Side-chain replacements in a nanobody against a Bacteroidota RNA methyltransferase

The target was an RNA methyltransferase from Bacteroidota: MAYNENTVQRIRGFLQHTGMDFYEKEMFRGICFMVDDKMCCAAHIDKASGANYLLCRIGDEAYAGALEKDYVIPMEFTGKSMKGYVYVIEDGFRSAKDLAYWLQLCVDFNPFAKRSKRK

The starting nanobody, numbered sequentially along its chain, was: QVQLVESGGGSVQAGGSLRLSCAASGSLSNFDATAWFRQAPGKGREGVAVIPFEGYYFDAVKGRFTISQDNAKNTLYLQMNSLKPEDTAMYYCAAARKVASPSILGLPSVWDYWGQGTQVTVSS

A model of the two together, with the target as the first chain:
């Protein structure tokens, strides 16, 4: 099991309450929540650290402020930060209020996110 | 088990366009990630674009390159517009079937399959 089931249930509940049309997809041994065919957020257990991560796609405007928090880690690809994507460790989303903060940032950004293109 | 073969490279004048293709011998739909990398002479291999994070570009290629994937044809594409001499490199497609975390996509060992590469040369 590469994701915390309770975290997934908490995210699912939040998105259901927003009334958004979404689906879940297994990726990176975790659960990715897709809104408008775009990755919105995901939950997985990081193999290197064993930590329960919330992956948030929050966009450039929220990015710098998010990185100022101790429980936020930049996402990297080939040694370079992927601006607009952060990991939040469990201390940063443990309470319902804290989780809702991060999930709302993801939901707010999603209309501006670029889609995965498939033919 | 899966073979990747790039095509579409060649020589082009600055400002021109090329479309690279990467044909896979098997399904790409089950892979956690697919990507284009490039390696210029005397430099390390660097990522260009990755699915499912295709809204990202390195600054050097921002707005000029587009990654896409056609799962029915098992083919990954890189559309390259407004080419510059600094885009001259060997271009590789890569695929990772099961990745434990997005955070390790920068490690070469994470990518299970690599093509042999296709050369892109951009003259001024």
């Amino acid at each position: 099991m590469a994701y915390n089931e309770n975290t997934v249930q908490r995210i699912r509940g939040f998105l259901q309450h927003t009334g958004m049309d979404f689906y879940e997809k297994e990726m990176f041994r975790g659960i990715c929540f897709m809104v408008d065919d775009k990755m919105c957020c995901a939950a997985h257990i990081d193999k290197a650290s064993g930590a329960n991560y919330l992956l948030c796609r929050i966009g450039d405007e929220a990015y710098a402020g998010a990185l100022e928090k101790d429980y936020v880690i930049p996402m990297e690809f080939t040694g370079k930060s992927m601006k607009g994507y952060v990991y939040v460790i469990e201390d940063g989303f443990r309470s319902a209020k804290d989780l809702a903060y991060w999930l709302q940032l993801c939901v707010d950004f999603n209309p501006f996110a670029k889609r995965s293109k498939r033919k | 088990q899966v073979q990747l073969v790039e095509s579409g490279g060649g020589s082009v004048q600055a400002g021109g366009s090329l479309r690279l293709s990467c044909a896979a011998s098997g399904s790409l739909s089950n892979f956690d990630a697919t990507a284009w990398f490039r390696q210029a002479p005397g430099k390390g291999r660097e990522g260009v674009a990755v699915i499912p994070f295709e809204g990202y570009y390195f600054d050097a290629v921002k707005g000029r390159f587009t990654i896409s994937q056609d799962n029915a044809k098992n083919t990954l594409y890189l559309q390259m517009n407004s080419l510059k001499p600094e885009d001259t490199a060997m271009y590789y497609c890569a695929a990772a079937r099961k990745v434990a975390s997005p955070s390790i996509l920068g490690l070469p060992s994470v990518w299970d399959y690599w093509g042999q590469g296709t050369q892109v040369t951009v003259s001024s």

All structures and binding outcomes described here were computed, not measured.

The first step replaced F with I at position 53 in the binder's CDR2. F53 had rested against target F28, M39, M75, M82 and Y85. The replacement was expected to weaken the complex greatly. No reliable pose emerged; the smaller, branched side chain probably could not fill this hydrophobic pocket.

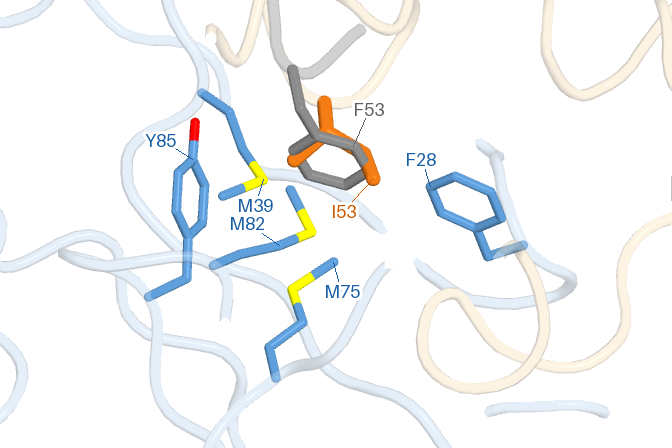
F to I at position 53, with the old side chain gray, the new one orange, and target F28, M39, M75, M82 and Y85 blue. These views use one predicted model apiece and draw its polar contacts as dashes; the description keeps to bonds found in a majority of the models.

Step two changed D to T at position 32 in CDR1, where D32 had touched target M27 and F28 and hydrogen-bonded to the F28 backbone. Predicted binding fell sharply. The variant could not be placed confidently, perhaps because threonine failed to reproduce that bond.

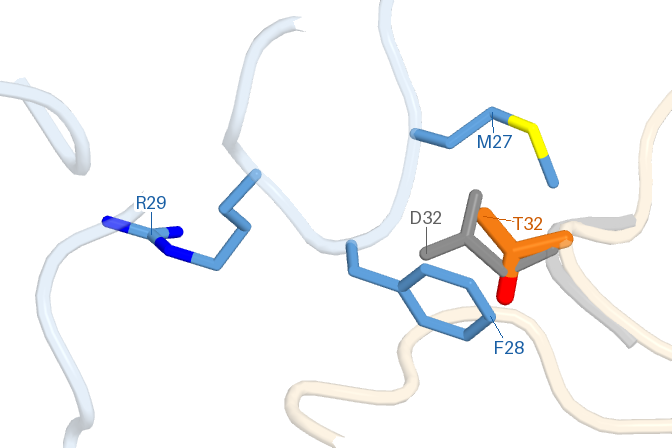
D to T at position 32, overlaid on the earlier pose, near target M27, F28 and R29.

Step three changed P to E at position 52, a CDR2 contact with target M27 and F28. According to the prediction, the binder became far worse at holding the target. Its pose was uncertain, but a charge was probably costly in this nonpolar setting.

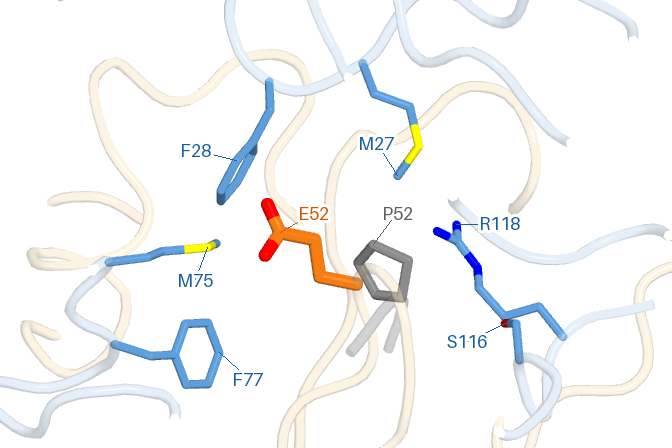
P to E at position 52, near target M27, F28 and F77.

Step four combined V to Y at position 50, Y to L at position 56 and L to M at position 105. V50 had touched target F77, Y56 target M82, K83 and Y85, and L105 target F28 and F77. The result was modelled as a much inferior binder. Without a dependable pose, no single replacement could be blamed.

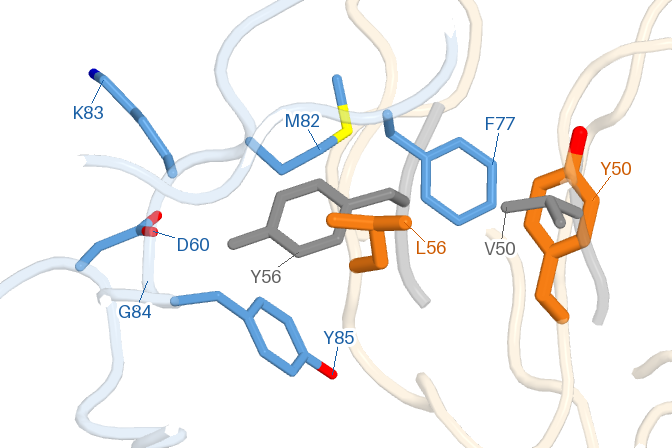
V to Y at position 50 and Y to L at position 56, near target F77, M82, K83 and Y85.

Step five changed P to G at position 102 in CDR3, where proline had lain against target F28, M75 and Y87. Against the current lead, still the starting design, the predicted hold was far looser. No clear pose formed; glycine likely removed both packing surface and loop stiffness.

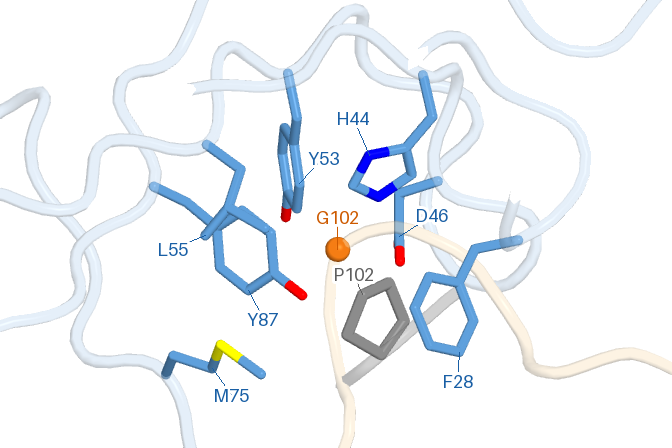
P to G at position 102, overlaid on the earlier pose, near target F28, M75 and Y87.

Step six changed D to S at position 32, again replacing the hydrogen-bond partner of target F28. The variant was predicted to bind much worse and lacked a credible pose. Two hydroxyl side chains had now fallen short, suggesting a need for aspartate's reach or charge.

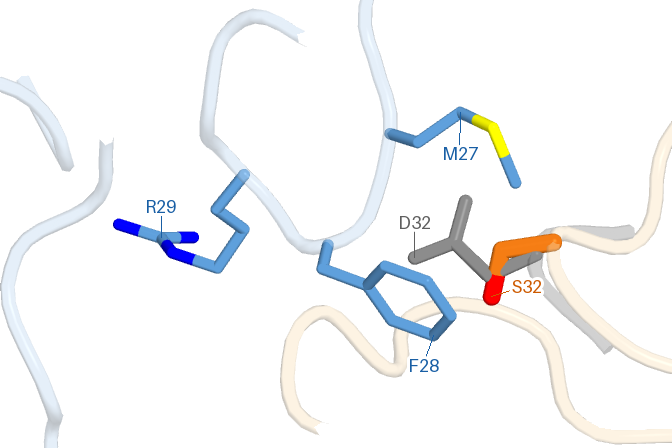
D to S at position 32, overlaid on the earlier pose, near target M27, F28 and R29.

Step seven changed F to Y at position 53, within the target pocket around F28 and M39. This was expected to weaken the complex severely. The pose was unresolved, but since the ring remained, the pocket apparently could not accommodate an added hydroxyl.

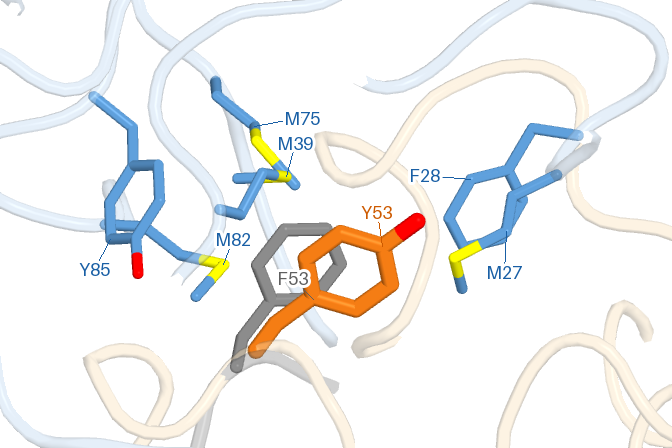
F to Y at position 53, overlaid on the earlier pose, near target F28, M39, M75 and Y85.

Step eight changed A to D at position 100 in CDR3, where alanine had touched target K47. Predicted binding rose sharply, and the variant became the current lead. D100 formed salt bridges with target R29 and K47, the likely source of the gain. The pose also shifted: the backbones of binder F31 and D32 bonded to target R118, while F53 lost contact with target M75 and Y85.

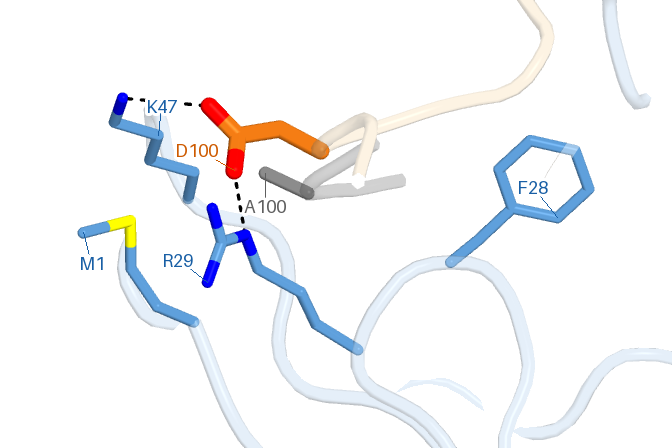
A to D at position 100, near target R29 and K47.

Step nine combined E to I at position 54, Y to M at position 56 and K to Q at position 98. In the shifted pose, E54 had formed a salt bridge with target R57, Y56 had touched target F77 and T78, and K98 had grazed target E26 and R29. The prediction made this binder far worse at holding the target. No trustworthy pose remained; losing the salt bridge was one possible cause.

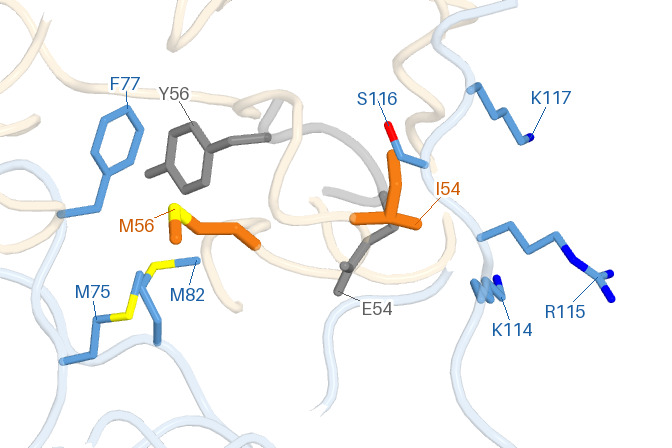
E to I at position 54 and Y to M at position 56, near target F77, M82 and K114.

Step ten changed S to D at position 29 in CDR1, where serine had only brushed target R118. With D29 installed, the design was modelled as a superior binder and became the current lead. D29 made a salt bridge and a backbone hydrogen bond with target K25, which apparently outweighed the lost bond between binder D32 and target R118.

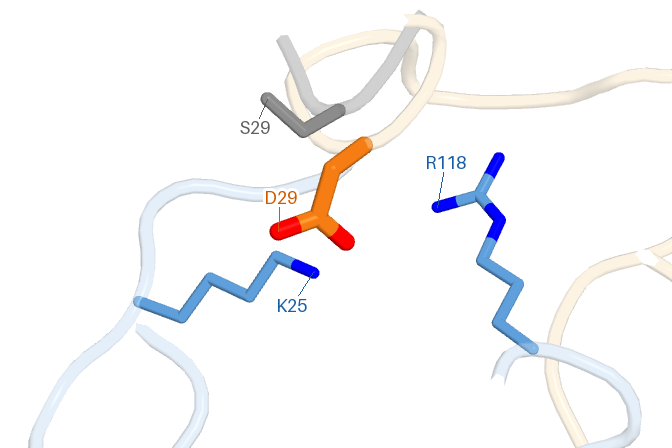
S to D at position 29, near target K25 and R118.

Step eleven combined F to V at position 31, F to V at position 58 and P to A at position 102. The F31 backbone had bonded to target R118, F58 had touched target T78, and P102 had contacted target F28, F77 and T78. The predicted hold was looser than the current lead's. A102 kept proline's contacts, whereas V31 only grazed target R118 and V58 made no lasting contact, so the lost rings were the likelier cause.

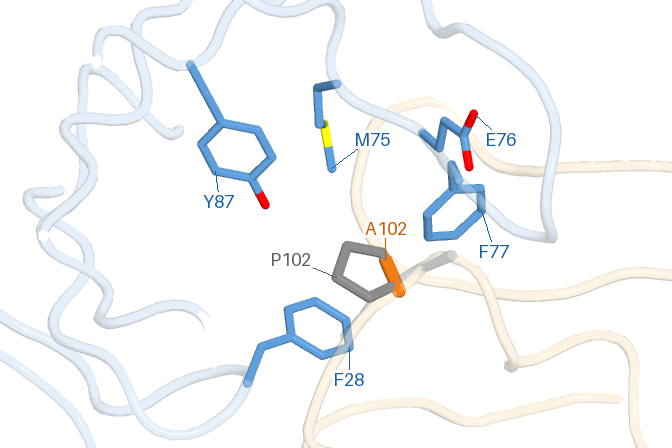
P to A at position 102, near target F28, E76 and F77.

Step twelve changed V to Q at position 50, where valine had sat against target F77. The variant was predicted to bind worse. Q50 only skimmed target F77 and T78, and binder Y56 lost its hydrogen bond to that threonine. A polar amide probably suited the aromatic surface poorly.

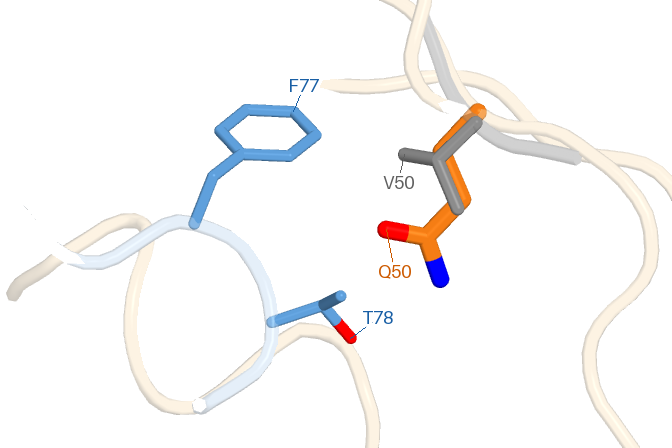
V to Q at position 50, near target F77 and T78.

Step thirteen combined V to T at position 50, Y to F at position 56 and D to Y at position 100. V50 and Y56 had touched target F77, Y56 had bonded to target T78, and D100 had paired with target R29 and K47. The set was expected to weaken the complex greatly. No pose was reliable; removal of the acid plausibly contributed, although its effect was not isolated.

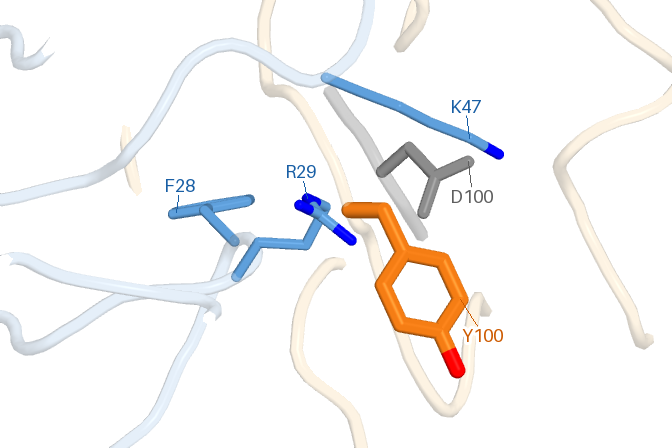
D to Y at position 100, near target F28, R29 and K47.

Step fourteen combined V to I at position 50, I to K at position 51 and Y to P at position 56. V50 had touched target F77, I51 target K117 and R118, and Y56 target F77 and T78. Predicted binding stayed about level, and the current lead was retained. In a shifted pose, I50 still met target F77, but K51 and P56 made only glancing contacts. New packing by binder A33 and F37 may have offset the salt bridges lost by D29 and E54.

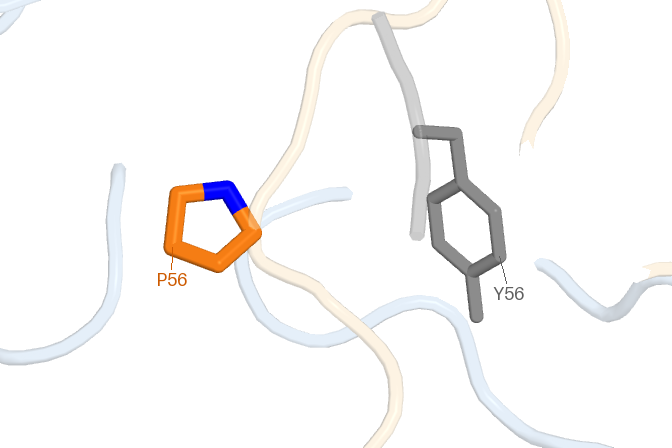
Y to P at position 56, with the old binder overlaid on the new pose.

Step fifteen combined P to A at position 52, Y to W at position 56 and S to A at position 103. P52 had touched target M27, F28 and F77, Y56 had touched target F77 and T78, and the S103 backbone had bonded to target E76 and G79. According to the prediction, the binder held the target better, and all three replacements were kept. A52 still touched target F28, W56 spanned target M75, F77, M82 and Y85, and the A103 backbone bonded to target E76 and T78. The larger ring may have covered the hydrophobic patch more fully, but none of these replacements was tested alone.

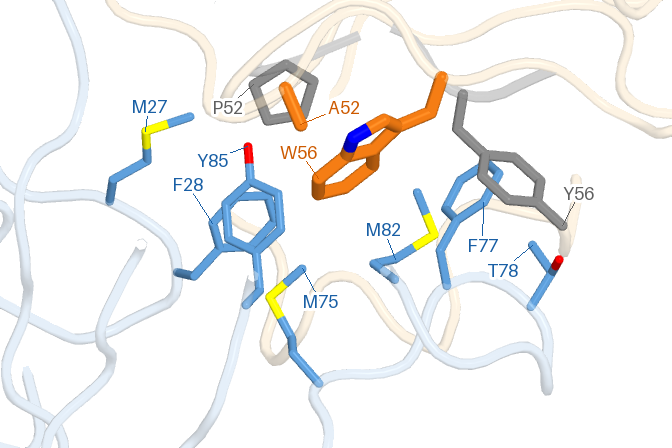
Y to W at position 56 and P to A at position 52, near target F28, M75, F77, M82 and Y85.

This design, carrying D29, A52, W56, D100 and A103, was the best overall, with a confidently modelled interface and far stronger predicted binding than the start: QVQLVESGGGSVQAGGSLRLSCAASGSLDNFDATAWFRQAPGKGREGVAVIAFEGWYFDAVKGRFTISQDNAKNTLYLQMNSLKPEDTAMYYCAAARKVDSPAILGLPSVWDYWGQGTQVTVSS

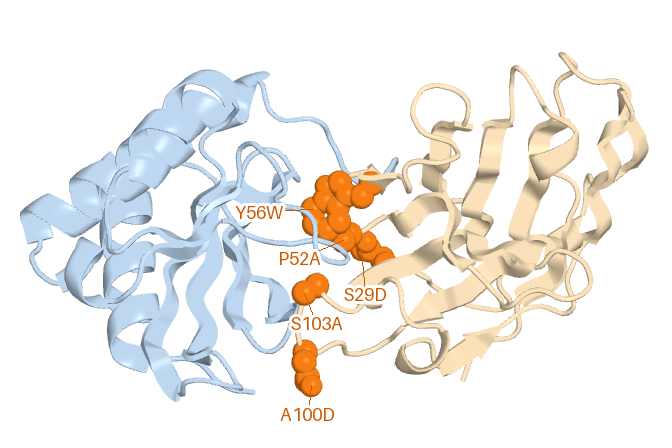
The final complex, with the target pale blue, the binder pale orange and the replaced side chains as orange spheres.

Overall, the predictions favored a nonpolar core over target F28, M75, F77 and Y85. On the binder, this meant phenylalanine at 53, an aliphatic residue at 50, a small nonpolar one at 52, proline at 102 and, less certainly, tryptophan at 56, supported by F58 and L105. Around the core they favored acids: D100 facing target R29 and K47, D29 facing target K25, D32 at the target F28 backbone and probably E54 facing target R57. They disfavored added polarity at 50, 52 or 53, a smaller side chain at 53, glycine at 102 and hydroxyl residues at 32.